# Nanobody substitutions at the surface of a pathogenicity island protein

## The target and its site

The target was a pathogenicity island protein, or possibly one domain of it. Its site combined a helical face, bearing both hydrophobic and charged side chains, with a partly helical stretch near the C terminus. The binder was a 113-residue nanobody with three binding loops, CDR1 to CDR3.

Target sequence: MQQEQDQSLKLVKLQLKYHNLSGQIEAYDKSLKEIRYTRDLYNKYLSMNNEDAFAGLEMVEDEITDKLRSAIKEFQKVVKALDKLNGVESDNKVTDLTEWRKVNQ

Starting nanobody: QVQLQESGGGLVQAGGSLRLSCAASGNILLFLVMGWYRQAPGKEREFVAAIDYDGDTNYADSVKGRFTISRDNAKNTVYLQMNSLKPEDTAVYYCASYRQRYWGQGTQVTVSS

Backbone model:
Amino acid sequence: MQQEQDQSLKLVKLQLKYHNLSGQIEAYDKSLKEIRYTRDLYNKYLSMNNEDAFAGLEMVEDEITDKLRSAIKEFQKVVKALDKLNGVESDNKVTDLTEWRKVNQ
Amino acid sequence: QVQLQESGGGLVQAGGSLRLSCAASGNILLFLVMGWYRQAPGKEREFVAAIDYDGDTNYADSVKGRFTISRDNAKNTVYLQMNSLKPEDTAVYYCASYRQRYWGQGTQVTVSS
């Protein structure tokens, strides 16, 4: 009884982290796409006069790339913890593609 | 919806090389782990290789040392470099994502002796 209640609370906390990190990852990815699109516009239409704007965009792109990578690492830890609570052991997160067929069937 | 487009297949002599590409579009959460499967005539579809967003890889034993999977996250594209090809590598190669069950039409690889 107590162990089941403790695991249920842990599951809920992990599910909340899962959803929060999913939202962060999607937002960072969308921001990177917008930044890359803006850089393409600058290259096409403003290339002759705006080196400071390019440097600024590169700095923001690098920062968001780092945040996206960090959020994905945390997300993979949460997925692994959820798998462990559900009785699925994963020794290698790359093998998730092999197990993916089991989860999606 | 997820879109996966394979390319790069063809005819090659044994010992040769090919590079396959898979361009992906849609929600990034569906592309965190991507990979390749293959199906030869009269055989079941088999796992070839997978790669996660950080570049960690896993390979089927039959291709270890000969095939290299890689990815370009800015382009949402995954590559399969196939070296030292053998006639038994002849198959239709399918790109897949972790959460996507559909493998598209695939790209034919034919290895002649």
């Amino acid at each position: 009884m107590q162990q089941e209640q403790d695991q249920s609370l842990k599951l809920v906390k992990l599910q909340l982290k899962y959803h929060n990190l999913s939202g962060q990852i999607e937002a960072y990815d969308k921001s990177l796409k917008e930044i890359r699109y803006t850089r393409d516009l600058y290259n096409k239409y403003l290339s002759m006069n705006n080196e400071d704007a390019f440097a600024g965009l590169e700095m923001v792109e690098d920062e968001i790339t780092d945040k996206l990578r960090s959020a994905i690492k945390e997300f993979q830890k949460v997925v692994k913890a959820l798998d462990k609570l559900n009785g699925v052991e994963s020794d290698n997160k790359v093998t998730d593609l092999t197990e993916w067929r089991k989860v999606n069937q | 919806q997820v879109q996966l487009q394979e390319s790069g297949g063809g005819l090659v002599q044994a010992g040769g090389s090919l590079r396959l590409s898979c361009a992906a579009s849609g929600n990034i959460l569906l592309f965190l782990v991507m990979g390749w499967y293959r199906q030869a005539p009269g055989k079941e579809r088999e796992f070839v290789a997978a790669i996660d967003y950080d570049g960690d890889t896993n390979y089927a034993d039959s291709v270890k040392g000969r095939f290299t999977i890689s990815r370009d996250n800015a382009k949402n594209t995954v590559y399969l470099q196939m070296n030292s090809l053998k006639p038994e590598d002849t198959a239709v190669y399918y790109c897949a994502s972790y959460r996507q069950r559909y493998w598209g039409q695939g790209t034919q690889v034919t290895v002649s002796s």

All structures and binding effects here, however reasonable they look, were computed and not measured. Residues are numbered sequentially along each chain, without an antibody numbering scheme, and substitutions always refer to the binder. Each mutant was built on the running best, initially the starting nanobody, and compared with it.

## CDR2, CDR3 and nearby strands

The first mutant combined Gly35Ser, Tyr53His and Tyr98Arg, and its predicted binding was much weaker. Binder Tyr53 had packed on target Ile72, while Gly35 and Tyr98 had only grazed the target around Leu97. The mutant could not be docked with confidence. A smaller, more polar ring may cover isoleucine poorly, but the three effects could not be separated.

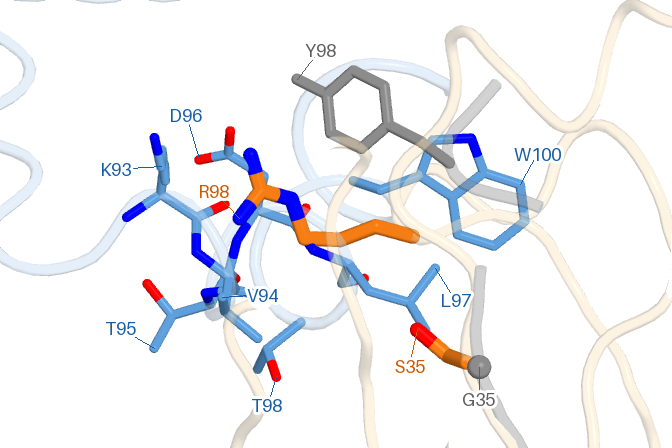
Tyr98Arg and Gly35Ser laid onto the earlier pose near target Asp96, Leu97 and Trp100, with old side chains gray, new ones orange and target residues blue. Each close-up shows one of several predicted models, with close polar atoms joined by dashes; the text goes by what most predictions agree on, which may be fewer bonds.

Ala50Gly with Tyr53Asn scored below the starting design and gave no reliable pose. Binder Ala50 had lightly touched target Val94 and Leu97, and Tyr53 had rested on Ile72. Both substitutions removed nonpolar surface, so either could have been responsible.

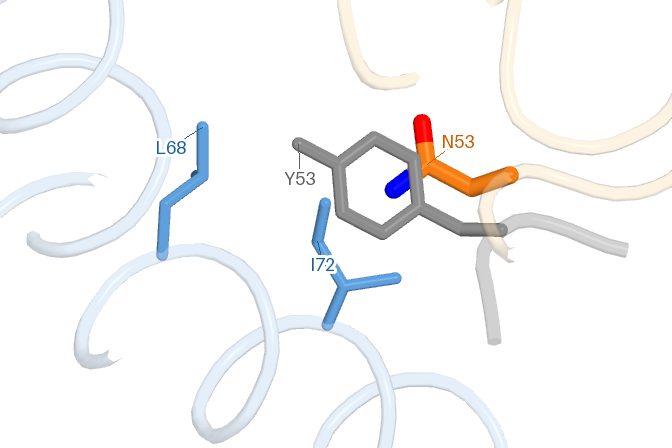
Tyr53Asn beside target Leu68 and Ile72.

Together, Gly55Glu, Tyr98Asp and Arg99Asn were predicted to boost binding, and this mutant became the running best. Binder position 55 made no steady contact before or after. Tyr98 had brushed target Asp96 and Leu97, and Arg99 had brushed target Tyr18; in a shifted pose, both replacements lightly touched target Trp100. These faint contacts did not explain the gain, although a more negative binder might suit the basic residues in the target's C-terminal stretch.

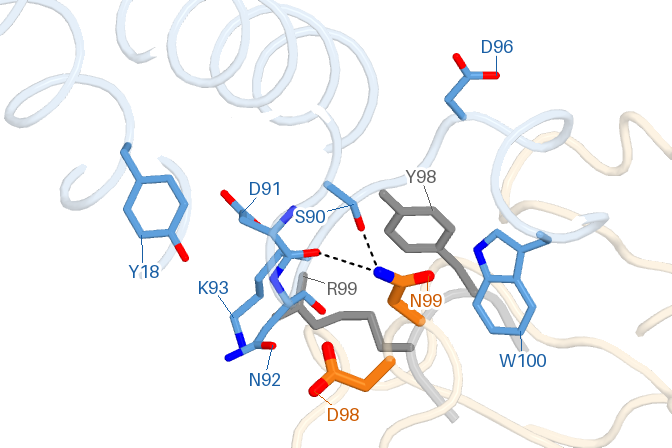
Arg99Asn and Tyr98Asp with target Tyr18, Lys93, Asp96 and Trp100.

Gln100Gly left predicted binding essentially unchanged and was not kept. Binder Gln100 had hydrogen-bonded to the backbone of target Lys102 and Asn104, whereas glycine only grazed target Trp100 as the pose moved again. Those bonds appeared dispensable at this stage, perhaps because water can satisfy an exposed chain end about as well.

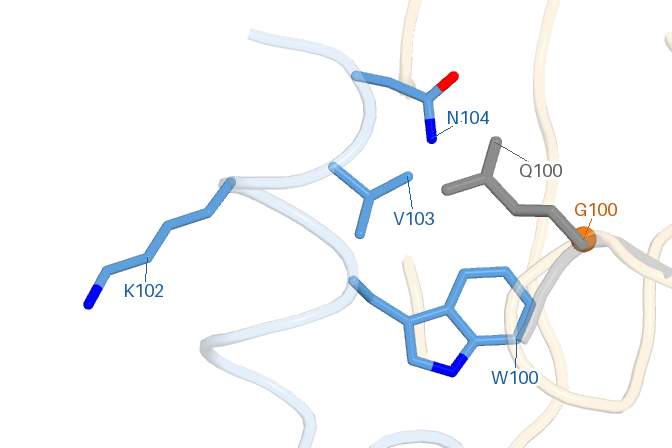
Gln100Gly near target Trp100, Lys102, Val103 and Asn104.

## CDR1 and its partners across the site

With Leu29Trp and Tyr53Ile, predicted binding was sharply reduced. Binder Leu29 had nestled among target Ser22, Ile25, Glu26 and Phe75, and Tyr53 had covered Ile72; the mutant had no dependable pose. Tryptophan may have been too large for the leucine's niche, and isoleucine may have lacked the tyrosine's reach, but neither was tested alone.

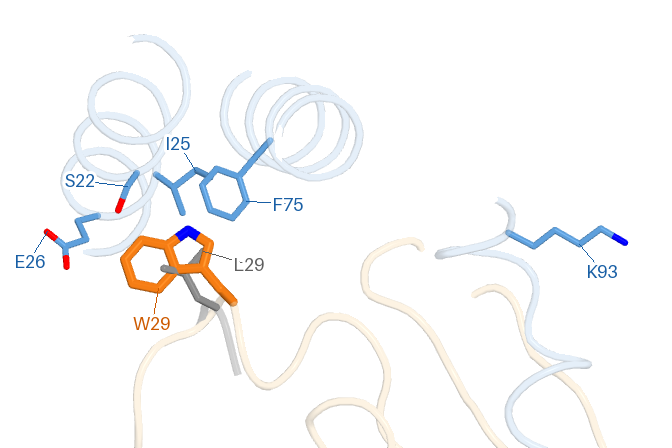
Leu29Trp among target Ser22, Ile25, Glu26 and Phe75.

Asn27Gly, Tyr59Asp and Asp98Gly together scored about level with the running best, which stayed in place. The hydrogen bond from binder Asn27 to target Glu26 disappeared. Position 59 kept its bond to target Arg101, as expected for a contact made through the binder's backbone, and Gly98 skimmed target Asp91 as well as Trp100. New packing of binder Ile28 on target Glu26, and of binder Gln100 on target Trp100, may have offset the loss.

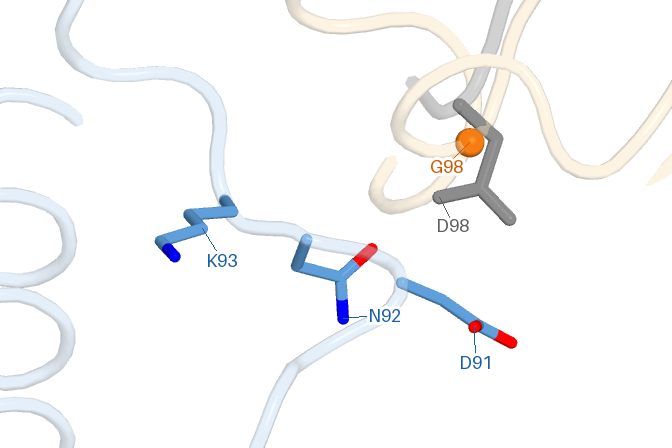
Asp98Gly near target Asp91, Asn92 and Lys93.

Predicted binding was stronger with Leu30Asn, which was carried forward. The leucine had made no lasting contact, but the asparagine hydrogen-bonded to target Lys93. Binder Asp98 also gained a salt bridge to that lysine, while binder Ile28 lost its packing on target Ile25. An amide oxygen and a carboxylate both suit a lysine's positive tip, so the gain probably came from giving Lys93 polar partners.

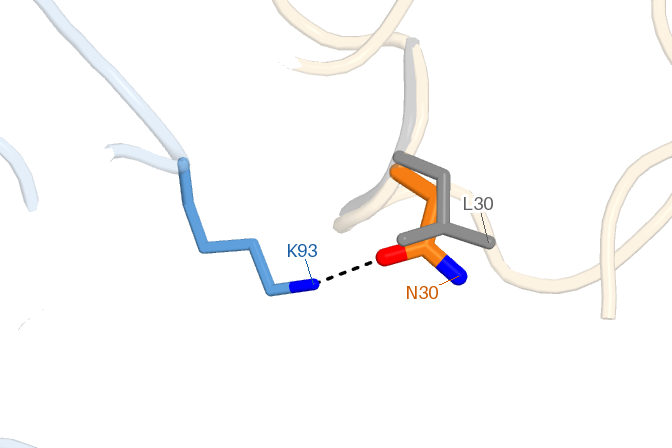
Leu30Asn beside target Lys93.

Ser97Tyr was predicted to diminish binding greatly. The small binder serine had just reached target Trp100, and with tyrosine no convincing pose was found. A bulky ring at the base of CDR3 may have taken up room that the tryptophan needed.

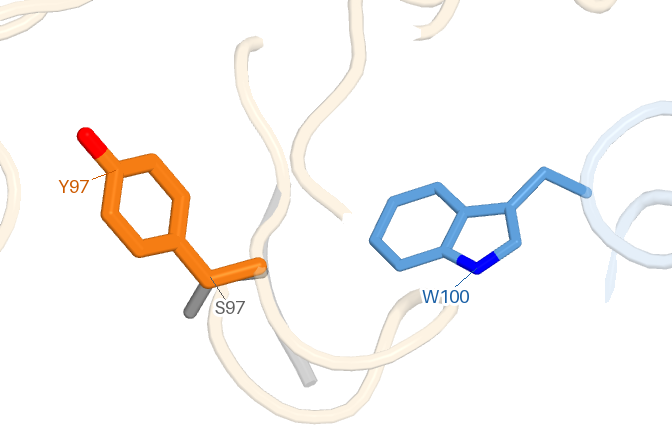
Ser97Tyr laid onto the earlier pose beside target Trp100.

Phe31Arg with Asp56Ser improved predicted binding and gave the next running best. Binder Phe31 had lacked a steady contact, whereas arginine formed a salt bridge with target Asp29, despite lying near the like charge of target Lys33. Position 56 brushed target Leu97 both before and after. Elsewhere, binder Ile28 packed on target Ile25 and Leu68, and binder Asp52 gained a hydrogen bond to target Gln76. The salt bridge was a plausible contributor, though the two substitutions were not separated.

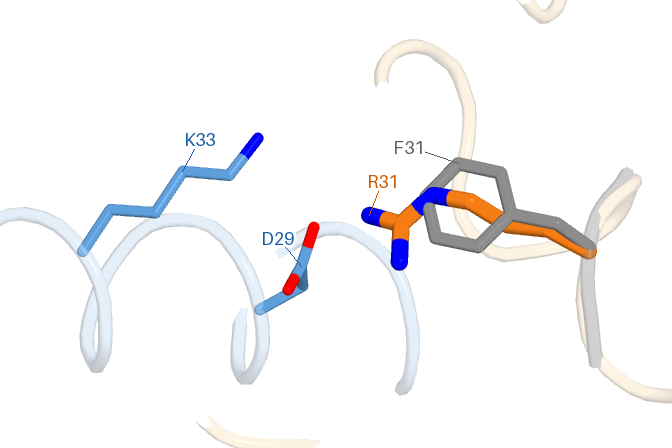
Phe31Arg with target Asp29 and Lys33.

Leu29Asp on its own made predicted binding far weaker. The binder leucine had packed against target Ser22, Ile25, Glu26 and Phe75, and the aspartate mutant could not be placed reliably. Burying a carboxylate against nonpolar side chains is costly, and Glu26 would repel it. With the earlier tryptophan mutant, this suggested a niche suited to a medium-sized hydrophobic residue.

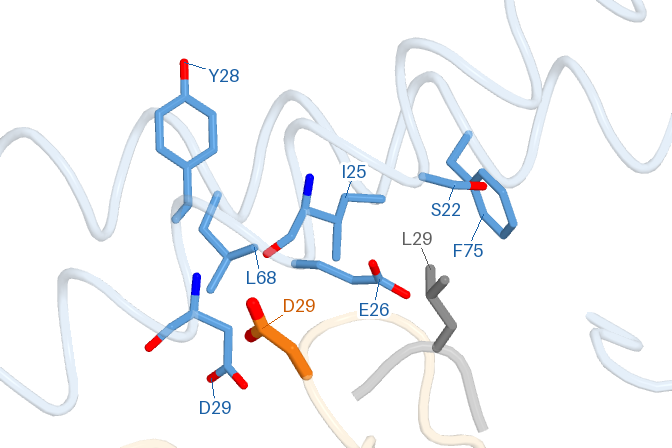
Leu29Asp laid onto the earlier pose among target Ser22, Ile25, Glu26 and Phe75.

## CDR2 and CDR3 along the helix and tail

The combination of Asp52Asn, Asp98Gly and Gln100Gly scored far below the running best, with no trustworthy pose. Binder Asp52 had bonded to target Gln76, Asp98 had paired with target Lys93, and Gln100 had engaged target Lys102 and Asn104. Both glycine substitutions had been tolerated in earlier mutants, but that was before Asp98 acquired its salt bridge. Losing that bridge, altering Asp52 or making CDR3 too flexible could each have mattered.

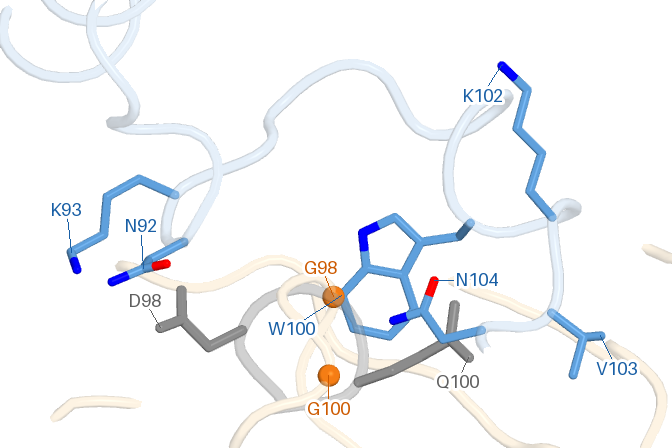
Gln100Gly and Asp98Gly laid onto the earlier pose near target Lys93, Lys102 and Asn104.

Tyr53Trp was predicted to weaken binding severely. The binder tyrosine had lain against target Ile72, and the tryptophan mutant yielded no settled pose. Because this substitution came alone, it showed that a larger aromatic ring was no substitute. Histidine, asparagine and isoleucine had also fared poorly here, albeit in combinations, which pointed to a need for tyrosine's particular shape.

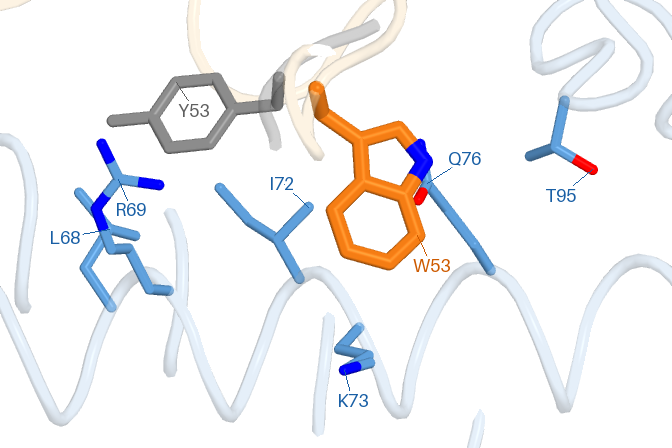
Tyr53Trp laid onto the earlier pose near target Arg69, Ile72, Lys73 and Gln76.

## CDR1 and the adjoining strands

For Leu32Val, predicted binding was greatly reduced. Binder Leu32 had packed on target Ile72 and Phe75, and the valine mutant's position was uncertain. Valine is also hydrophobic, but it is shorter and branches next to the backbone, so it probably could not fill the same space.

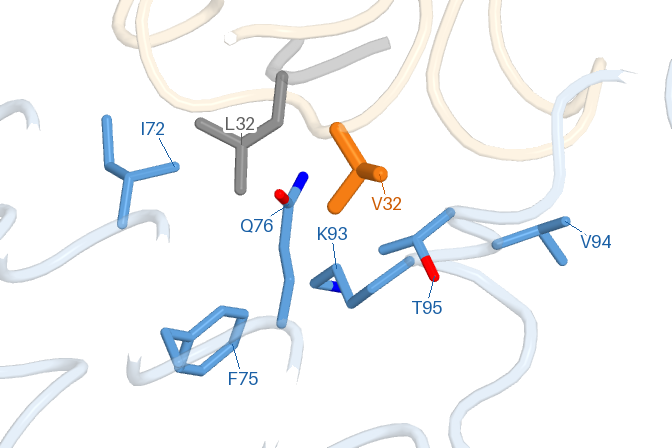
Leu32Val laid onto the earlier pose beside target Ile72 and Phe75.

Arg31Pro scored well below the running best and produced no credible pose. It removed the binder arginine's salt bridge to target Asp29, along with its proximity to Lys33. Since earlier designs had docked with phenylalanine here, the lost charge was probably only part of the cause; proline may also have distorted CDR1.

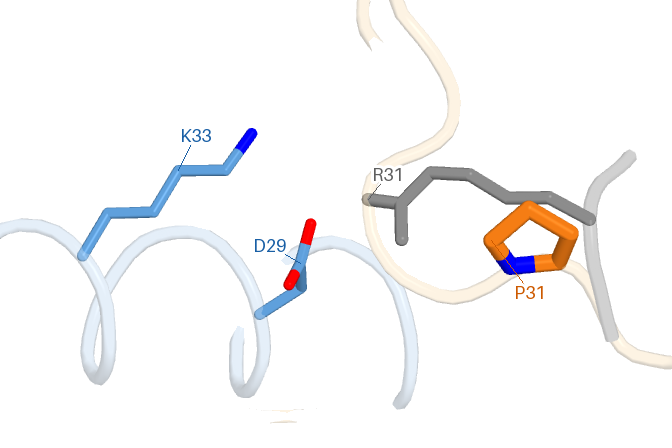
Arg31Pro laid onto the earlier pose near target Asp29 and Lys33.

When Ile28Met, Val33Glu and Asn58Gln were combined, predicted binding was much weaker. Binder Ile28 had packed on target Ile25, Asp29 and Leu68, and Val33 on target Trp100. Binder Asn58 had rested on target Leu97 and hydrogen-bonded to target Arg101. No firm pose remained. A charge against the tryptophan ring was one likely liability, but the longer side chains at 28 and 58 could also have fitted poorly.

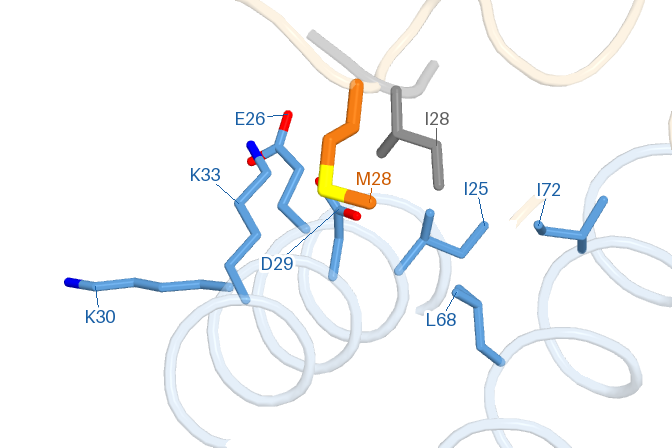
Ile28Met laid onto the earlier pose near target Ile25, Asp29 and Leu68.

Gly35Leu was predicted to diminish binding sharply. Binder Gly35 had made only glancing contact with target Trp100, and the leucine mutant did not dock convincingly. As at position 97, the small residue may have served by leaving room for the tryptophan, a reading that also fitted the earlier mutant containing Gly35Ser.

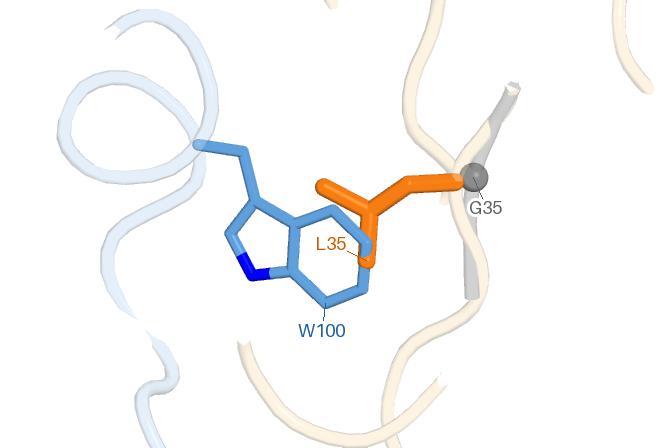
Gly35Leu laid onto the earlier pose beside target Trp100.

Ile51Tyr also scored far below the running best. Binder Ile51 had scarcely touched target Leu97, and the tyrosine made no steady contact. Binder Arg101 was no longer close to the like charge of target Lys93, which should, if anything, have helped. The contacts did not explain the loss; this position usually faces the nanobody core, where tyrosine might disturb the support for CDR2.

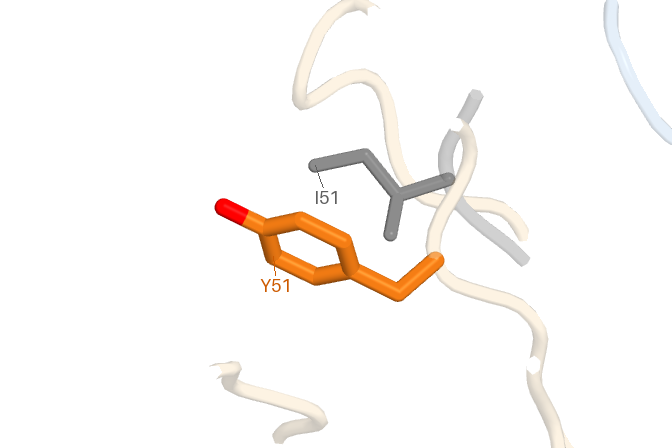
Ile51Tyr, with no target residue close enough to be drawn.

## The whole interface

The best design overall carried Leu30Asn, Phe31Arg, Gly55Glu, Asp56Ser, Tyr98Asp and Arg99Asn. Its predicted binding was far stronger than that of the starting nanobody, and its interface was modelled with confidence.

Final nanobody: QVQLQESGGGLVQAGGSLRLSCAASGNILNRLVMGWYRQAPGKEREFVAAIDYDESTNYADSVKGRFTISRDNAKNTVYLQMNSLKPEDTAVYYCASDNQRYWGQGTQVTVSS

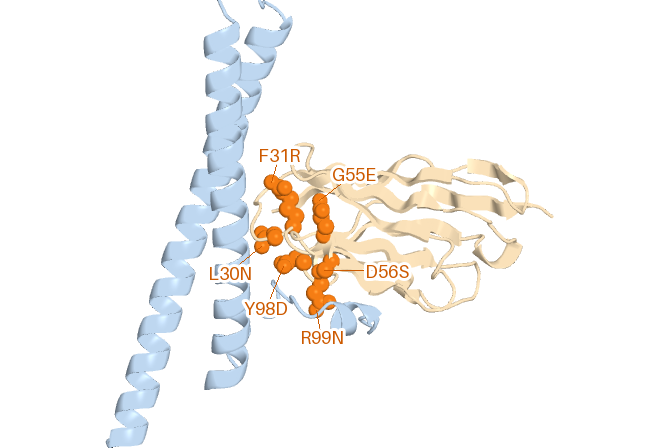
The final complex, with the target pale blue, the binder pale orange and side chains that differ from the start shown as orange spheres.

On the helical face, the predictions favored closely fitted hydrophobic side chains. Binder Leu29 and Leu32 covered target Ile25, Ile72 and Phave75's nonpolar patch, flanked by binder Ile28 and Tyr53. In the C-terminal stretch, target Trp100 lay against binder Val33, Tyr37, Phe47, Ala50 and Asn99, and small residues were preferred nearby at binder positions 35 and 97.

Around these patches, the predictions favored polar partners for the target's charges: binder Asn30 and Asp98 for target Lys93, binder Arg31 for target Asp29, and binder Asn58 and Asp61 for target Arg101, although most were never tested singly. The hydrogen bonds from binder Asn27 and Gln100 appeared less important when tested. The changes to avoid were a charge at binder position 29, a shorter side chain at 32, proline at 31, and added bulk at 35, 51, 53 or 97.